# A minibinder against a Phenylobacterium response regulator

The starting design is a 66-residue minibinder that lays a four-stranded sheet and a helix against a two-component system response regulator from Phenylobacterium. All structures and binding effects here, however plausible, are computed rather than measured.

Target sequence: MVPLSRELVVLVIDDNVGMRSIMTAVLRALGFSEIRLADDAIEAQKIIPHVKPDLIITDLKMPILDGVTFVRNLRADESNPFSEVPIIVATGHTEEKHVKACIAAGVDQFLAKPITGRALAERITRALSPDRQFVRVGDYNGPHRPMGRNYPSADVE

Starting binder: MKLETKDVDEKEFEKVKEEAKKEGLPYREIEVGGSTLLQVRDGNKLFFFALDSPDDPLQRLVDKLQ

Co-folded model of the target and the binder:
């Protein structure tokens, strides 16, 4: 009915053709019309200055350059005008150590595979929130982490 | 553009749809990726009302680690 603004550009990075097709279809159904694709992190790095993404959705496990390393490199490059772009990692791998590495690299949101329309809409909503703040503190470059109380801590586990 | 996403039950889903109709707000129902959503536009805000509220173990883990 009423699509999102076409100026919102979403870059999808995934080496699986089927997954790129599914992600594109779900994004379009949600009203995102400006979708750009990369089949690996190296291609993504080359096209980011030209695509000028407002949001990146990337796979975690990719050949040559994995998603954690891709995000860390992008975040660390302060001269890159897109270094602070919101990033969602889409992954079928939910092990705690992988999630910790992504958080430390500066990932904004996480999306479990197989994706659902609801999950994608909700994660995009969070990633594009006007309350999002980007910080560079010590070795951390990424979205400001909430200082929430009473959440169970992984430190005990 | 500001985005909002909220999980709703069937009663609230229909209530929001009726309110959008009465106010003349553009809306549409979306069936995608195993989800049913109502999309409503209100000025510069875009709302997604998701009919289902499934368990999200990955998000719980993420919340615990932050």
């Amino acid at each position: 009915m009423v699509p999102l603004s076409r100026e919102l550009v979403v870059l999808v990075i995934d080496d699986n053709v089927g997954m790129r097709s599914i992600m594109t279809a779900v994004l379009r159904a949600l009203g995102f019309s400006e979708i750009r694709l990369a089949d690996d992190a190296i291609e993504a790095q080359k096209i980011i200055p030209h695509v000028k993404p407002d949001l990146i959705i990337t796979d975690l496990k990719m050949p040559i350059l994995d998603g954690v390393t891709f995000v860390r490199n992008l975040r660390a490059d302060e001269s890159n005008p897109f270094s602070e772009v919101p990033i969602i990692v889409a992954t079928g791998h939910t092990e705690e150590k992988h999630v910790k590495a992504c958080i430390a690299a500066g990932v904004d949101q996480f999306l479990a595979k197989p994706i659902t329309g609801r999950a994608l809409a909700e994660r995009i909503t969070r990633a594009l929130s006007p309350d999002r703040q980007f910080v560079r503190v010590g070795d951390y470059n990424g979205p400001h982490r909430p200082m929430g109380r009473n959440y169970p801590s992984a430190d005990v586990e | 553009m500001k985005l909002e996403t909220k999980d709703v039950d069937e009663k609230e889903f229909e209530k929001v749809k009726e309110e959008a109709k009465k106010e003349g707000l553009p809306y549409r129902e979306i069936e995608v990726g195993g989800s049913t959503l109502l999309q409503v536009r209100d000025g510069n805000k875009l709302f997604f009302f998701a009919l289902d509220s499934p368990d999200d173990p990955l998000q719980r883990l993420v919340d615990k680690l932050q």

The binder's sheet covers the target helices carrying Val26 to Leu30 and Gly117 to Leu128. Its second helix rests on target Val99, Phe110 and their neighbours. Binder Asp7 and Asp56 form salt bridges with target Arg118 and Arg123, respectively.

Each step mutates the best design so far, and its mutations carry forward only if predicted binding improves.

## 1. Positions 48 and 59

Predicted effect on affinity of tyrosine in place of Phe48 and serine in place of Gln59: strongly detrimental.

On strand 4, tyrosine keeps the packing against target Leu30 and Ala121 and adds a hydrogen bond to the Leu30 backbone. On helix 2, serine still hydrogen-bonds to target Arg123 but loses glutamine's packing against Arg123 and Arg126. That loss may outweigh the new bond, though neither mutation is tested alone.

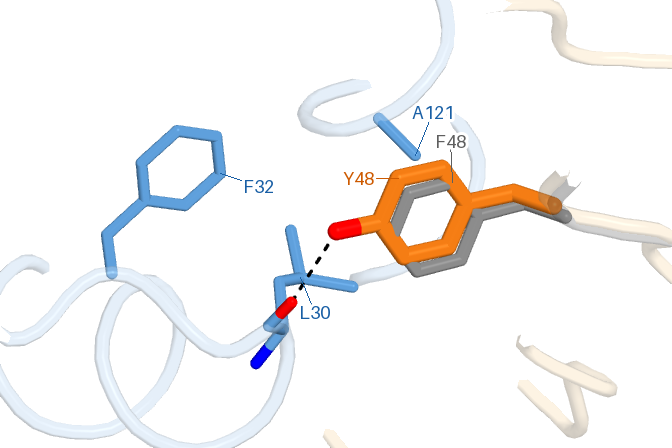
Tyrosine (orange) in place of Phe48 (gray), with target Leu30, Phe32 and Ala121 in blue. Each close-up shows one of several predicted models, with close polar atoms joined by dashes; some don't hold up in repeat predictions, and the text doesn't count them.

## 2. Positions 33 and 39

Introducing isoleucine in place of both Gly33 and Gln39 lowers the binder's predicted affinity.

Loop residue 33 keeps its backbone hydrogen bond to target Gly117 and gains contact with Val26. On strand 3, Ile39 touches target Val2 and Leu30 but cannot reproduce glutamine's bond to the Leu30 backbone. Added nonpolar contact may be poor compensation for that bond.

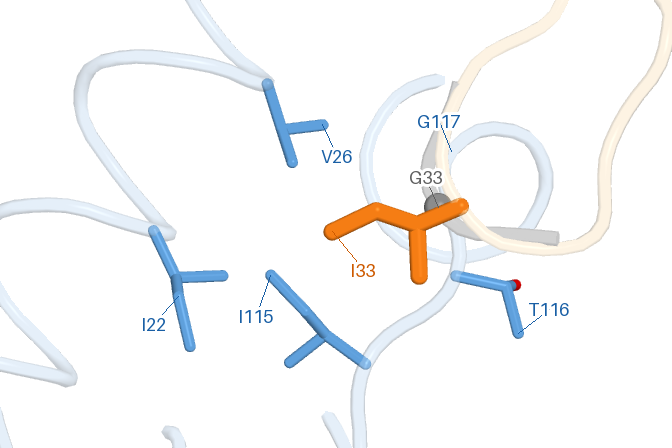
Isoleucine in place of Gly33, with target Ile22, Val26 and Gly117.

## 3. Positions 27 and 37

The computed verdict on methionine in place of Tyr27 and glutamine in place of Leu37 is greatly reduced binding.

Tyr27, on strand 2, has no stable target contact, while Leu37, on strand 3, lies against target Gly117. The variant cannot be placed reliably, so no new contacts explain the result.

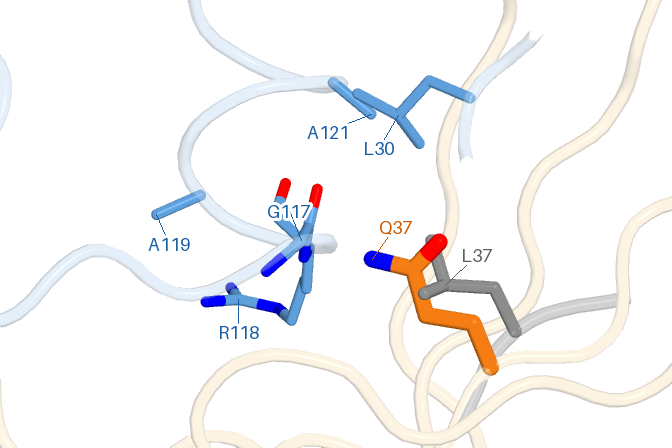
Glutamine in place of Leu37, with target Gly117, Arg118 and Ala121.

## 4. Positions 33 and 65

Expected consequence of glutamine in place of Gly33 and tyrosine in place of Leu65: roughly preserved binding.

Glutamine gives the loop a side chain that reaches target Ile22, Val26 and Thr116. On helix 2, tyrosine hydrogen-bonds to target Glu96 but gives up leucine's contact with Val99. Binder Leu37 also slips off target Gly117, so gains and losses may cancel.

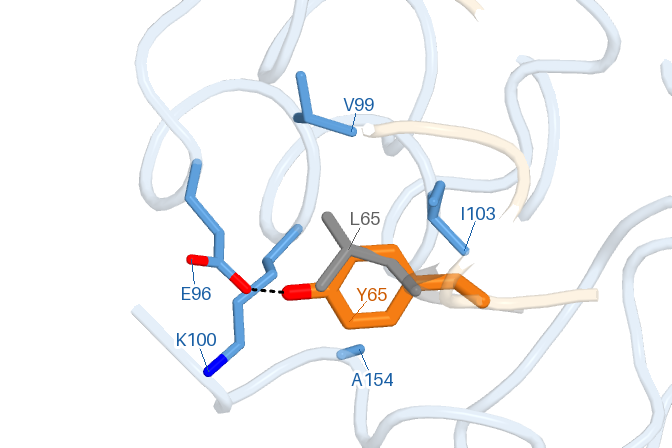
Tyrosine in place of Leu65, with target Glu96, Val99, Lys100 and Ile103.

## 5. Positions 35 and 48

With leucine in place of Ser35 and histidine in place of Phe48, the binder is predicted to bind far worse.

No dependable complex emerges. Ser35, on strand 3, hydrogen-bonds to the backbone of target Gly117 and Arg118, which leucine's side chain cannot do. Histidine, more polar than phenylalanine, may also suit target Leu30 and Ala121 poorly.

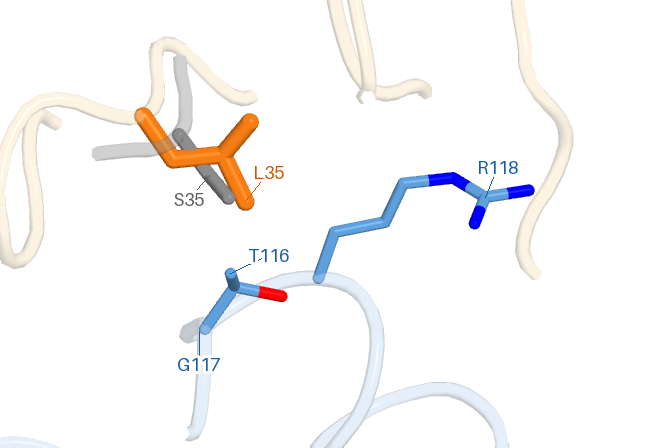
Leucine in place of Ser35, with target Thr116, Gly117 and Arg118.

## 6. Positions 41 and 61

Effect on affinity of valine in place of Arg41 and arginine in place of Leu61: little or none expected.

On strand 3, valine loses arginine's contacts with target Val2 and Pro3. On helix 2, Arg61 trades packing against target Glu96 and Val99 for a hydrogen bond to Thr94. Binder Asp56 loses its salt bridge, but Gln59 gains bonds to the backbone of target Phe110 and Ala112, perhaps compensating.

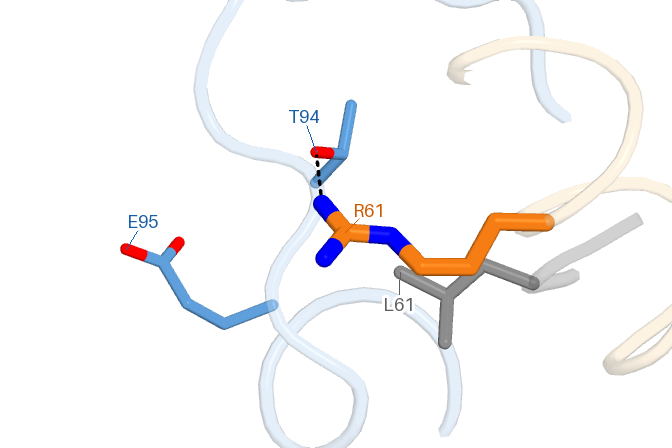
Arginine in place of Leu61, with target Thr94 and Glu95 and the old binder overlaid on the new pose.

## 7. Positions 58 and 63

Introducing valine in place of Leu58 and glutamate in place of Asp63 keeps predicted affinity about level.

Both sit on helix 2. The smaller valine retains target Thr94, Phe110 and Ala112 but loses Leu111. The longer glutamate forms a salt bridge with target Arg126, which aspartate only grazes, and this may offset the lost packing.

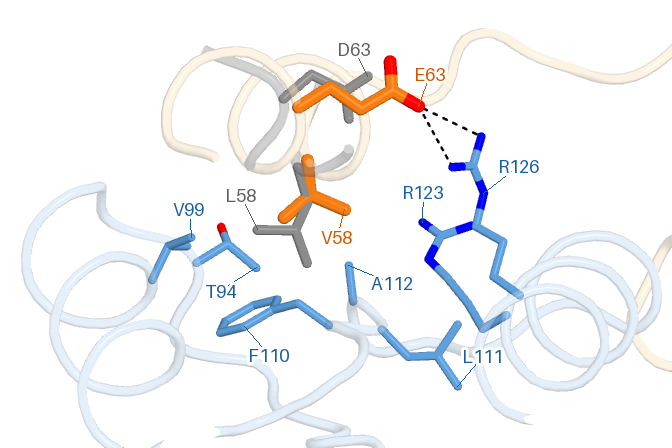
Valine in place of Leu58 and glutamate in place of Asp63, with target Phe110, Leu111 and Arg126.

## 8. Positions 3 and 56

The predicted verdict on tryptophan in place of Leu3 and glycine in place of Asp56 is sharply reduced binding.

The variant's placement is uncertain. Tryptophan may be too bulky where Leu3, on strand 1, meets target Thr125 and Leu128. Glycine removes the charge that pairs with target Arg123 and could loosen the binder's loop.

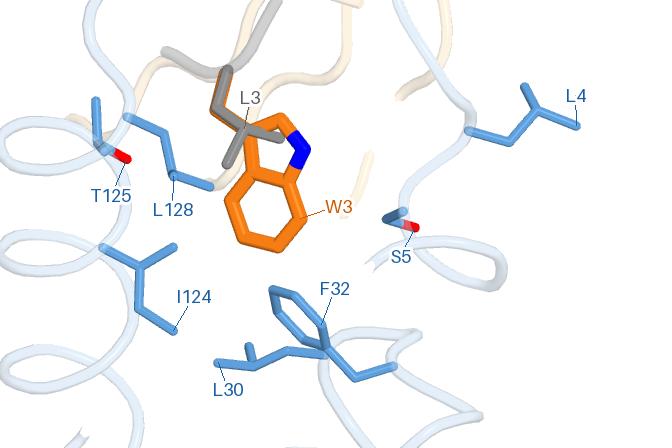
Tryptophan in place of Leu3, with target Phe32, Thr125 and Leu128.

## 9. Positions 26 and 39

Modelled consequence of glycine in place of Pro26 and leucine in place of Gln39: weakened binding.

The loop loses proline's contact with target Val2. Leu39 touches target Leu30 without bonding to its backbone, echoing step 2, and binder Arg28 loses its bond to target Ala29. These backbone hydrogen bonds plausibly help seat the sheet.

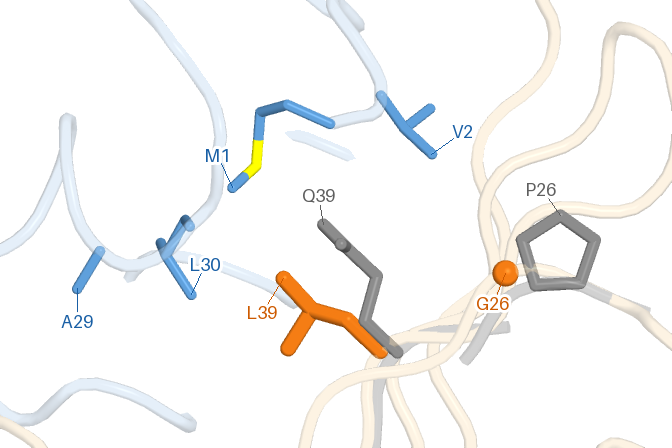
Leucine in place of Gln39 and glycine in place of Pro26, with target Val2, Ala29 and Leu30.

## 10. Positions 39 and 59

With phenylalanine in place of Gln39 and serine in place of Gln59, the binder is expected to bind much worse.

The model finds no convincing arrangement. Phenylalanine cannot supply the hydrogen bond to target Leu30, and serine is probably too short to lie along target Arg123 and Arg126, as in step 1.

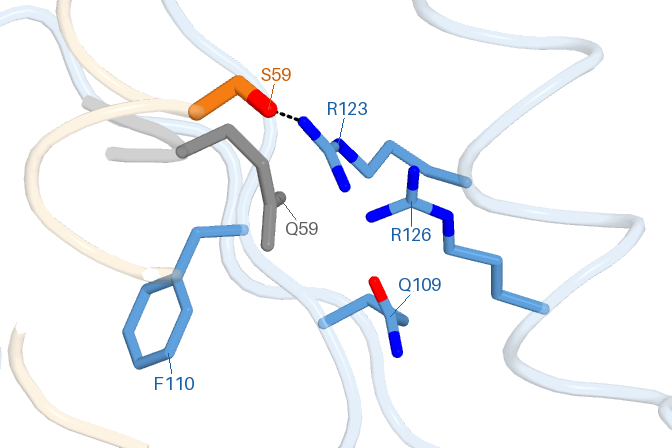
Serine in place of Gln59, with target Phe110, Arg123 and Arg126.

## 11. Positions 3 and 56

Predicted effect on affinity of lysine in place of Leu3 and glutamate in place of Asp56: severely detrimental.

Without a trustworthy pose, only chemistry offers clues. Lysine would bring a charge beside the target's nonpolar Leu128, while glutamate keeps aspartate's charge but may misalign it with target Arg123.

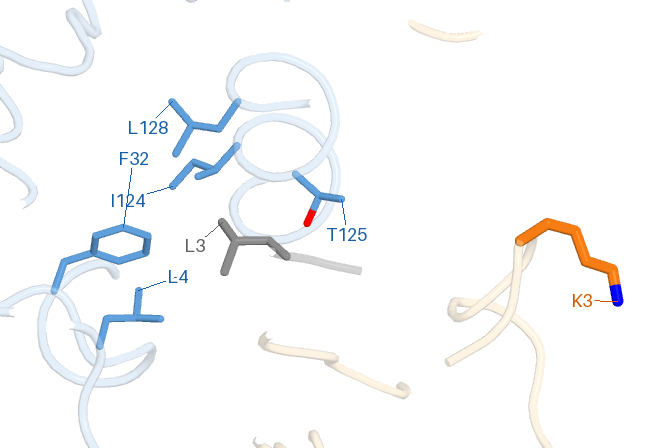
Lysine in place of Leu3, with target Thr125 and Leu128 and the variant overlaid on the earlier pose.

## 12. Positions 33 and 48

Introducing glutamine in place of Gly33 and tryptophan in place of Phe48 raises predicted affinity.

Gln33 again adds target Ile22, Val26 and Thr116 while keeping the backbone bond to Gly117. Tryptophan retains target Leu30 and Ala121, extends its larger ring to Phe32 and hydrogen-bonds to the Leu30 backbone. Both add contact while keeping their old partners, a likely reason for the gain. This becomes the best design so far, and both mutations carry forward.

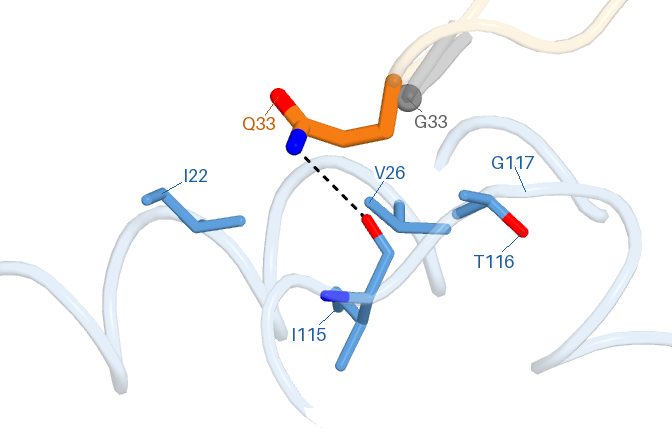
Glutamine in place of Gly33, with target Ile22, Val26, Thr116 and Gly117.

## 13. Positions 5 and 64

The computed verdict on leucine in place of Thr5 and tyrosine in place of Lys64 is essentially unchanged binding.

On strand 1, leucine exchanges hydrogen bonds to target Ala121 and Thr125 for added packing against Arg118. On helix 2, the previously unengaged position 64 bonds through its backbone to target Arg149. The exchanges appear to balance, and neither mutation is kept.

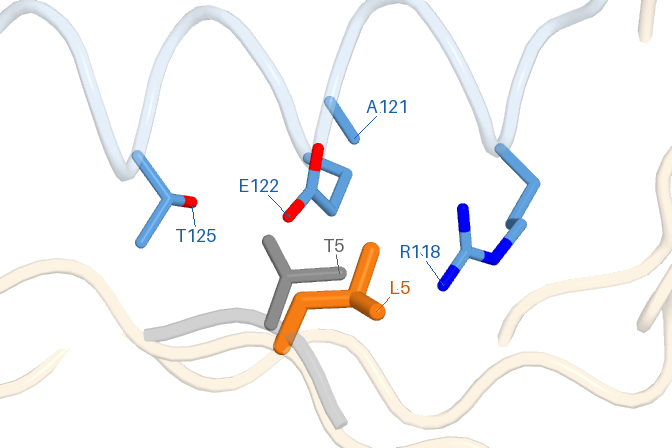
Leucine in place of Thr5, with target Arg118, Ala121, Glu122 and Thr125.

## 14. Positions 41 and 58

Expected consequence of valine in place of Arg41 and tyrosine in place of Leu58: strengthened binding.

Valine gives up a bond to the target's Pro3 backbone and rests against Val2. Tyrosine keeps all of leucine's partners and also reaches target Val99, while binder Ser53 and Asp56 engage target Arg118. Fuller coverage by the ring is a plausible cause, but neither mutation is isolated. Both join Gln33 and Trp48 in the best design so far.

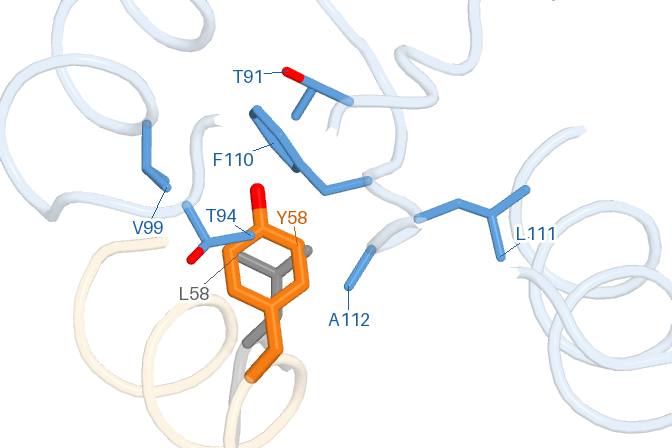
Tyrosine in place of Leu58, with target Thr94, Val99, Phe110, Leu111 and Ala112.

## 15. Positions 7 and 37

With tyrosine in place of Asp7 and valine in place of Leu37, the binder is predicted to bind far worse.

On strand 1, tyrosine touches target Arg118 and hydrogen-bonds to Glu122, but cannot keep aspartate's salt bridge. Binder Asp56 loses its bridge to target Arg118 too, and the shorter Val37 lacks even leucine's glancing contacts. Leaving that arginine without an acidic partner on the binder may be costly.

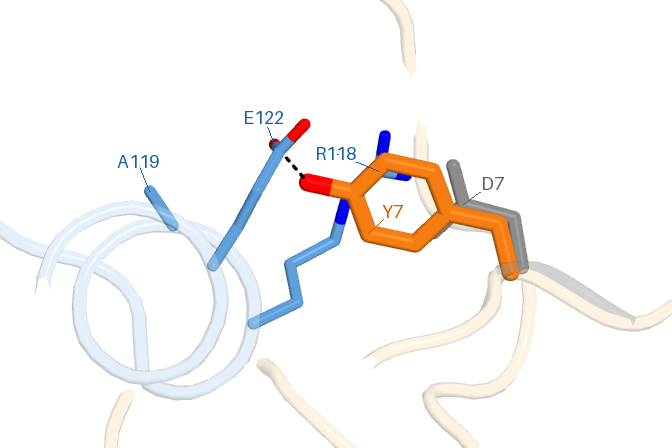
Tyrosine in place of Asp7, with target Arg118 and Glu122.

## 16. Positions 39 and 65

Computed effect on affinity of phenylalanine in place of Gln39 and glutamine in place of Leu65: strongly detrimental.

The complex cannot be modelled with confidence. Position 39 again forfeits its hydrogen-bonding side chain, and polar glutamine may be a poor substitute for leucine against target Val99.

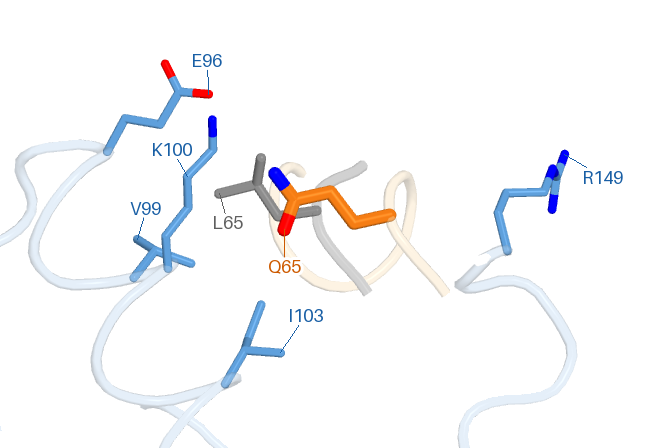
Glutamine in place of Leu65, with target Glu96, Val99 and Lys100.

## 17. Positions 3 and 65

Introducing phenylalanine in place of Leu3 and methionine in place of Leu65 lowers predicted affinity.

Phenylalanine adds target Leu8 and Phe32, and methionine keeps leucine's partners, so local contacts do not explain the decline. Losses elsewhere may contribute: binder Asp56 parts from target Arg118, and binder Tyr58 from target Leu111.

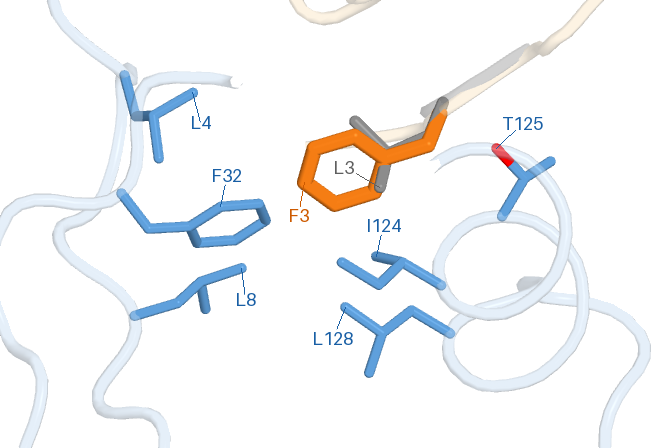
Phenylalanine in place of Leu3, with target Leu8, Phe32, Thr125 and Leu128.

## 18. Positions 47 and 58

The predicted verdict on isoleucine in place of Phe47 and proline in place of Tyr58 is reduced binding.

Position 47, on strand 4, makes no lasting target contact either way. Proline gives up tyrosine's broad packing and only brushes target Thr94, Ala112 and Lys113. Binder Asp56 also loses its salt bridges, and these losses together plausibly account for the drop.

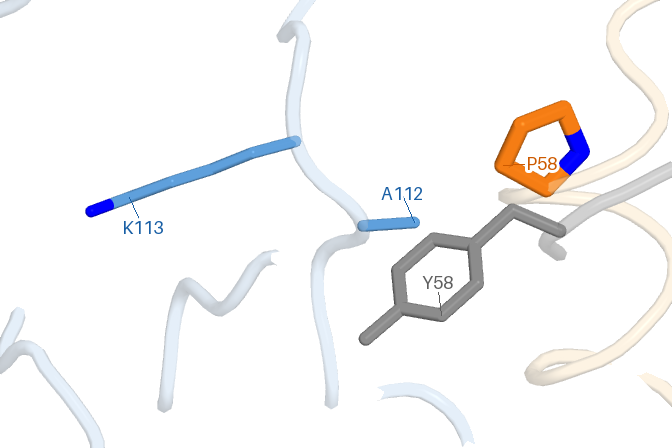
Proline in place of Tyr58, with target Ala112 and Lys113 and the old binder overlaid on the new pose.

## What this target wants from a binder

The best design overall comes from step 14 and carries Gln33, Val41, Trp48 and Tyr58. It is predicted to bind far better than the start, with a confidently modelled interface.

Final binder: MKLETKDVDEKEFEKVKEEAKKEGLPYREIEVQGSTLLQVVDGNKLFWFALDSPDDPYQRLVDKLQ

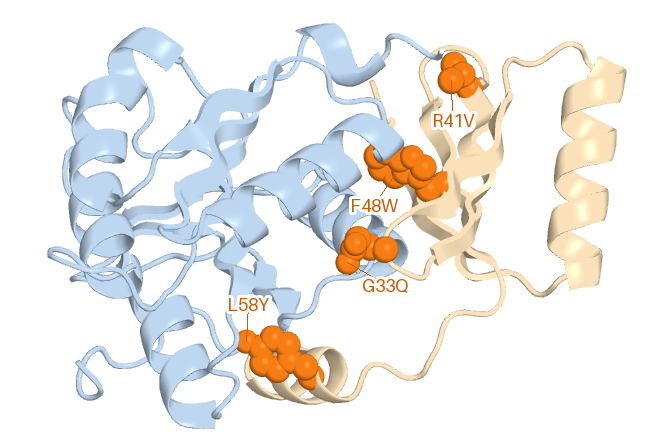
The final complex, with the target pale blue, the binder pale orange and the mutated side chains as orange spheres.

Because mutations come in pairs, preferences at single positions are inferences. The predictions favor side chains that extend packing while keeping existing partners: tryptophan at binder position 48 against target Leu30, Phe32 and Ala121, tyrosine at 58 across target Val99 and Phe110 to Ala112, and glutamine at 33 against target Ile22, Val26 and Thr116.

They also favor keeping the polar anchors. Binder Ser35 and Gln39 bond to the target backbone, Asp7 and Asp56 pair with its arginines, and the long Gln59 lies along target Arg123 and Arg126. Leucine suits binder positions 3, 37 and 65, while 5, 41 and 61 appear more tolerant.

The predictions argue against nonpolar residues at 35 or 39, removing the acids at 7 or 56, serine at 59, proline at 58, and aromatic or positively charged residues at 3. Extra packing seems most useful when the salt bridges and backbone anchors survive alongside it.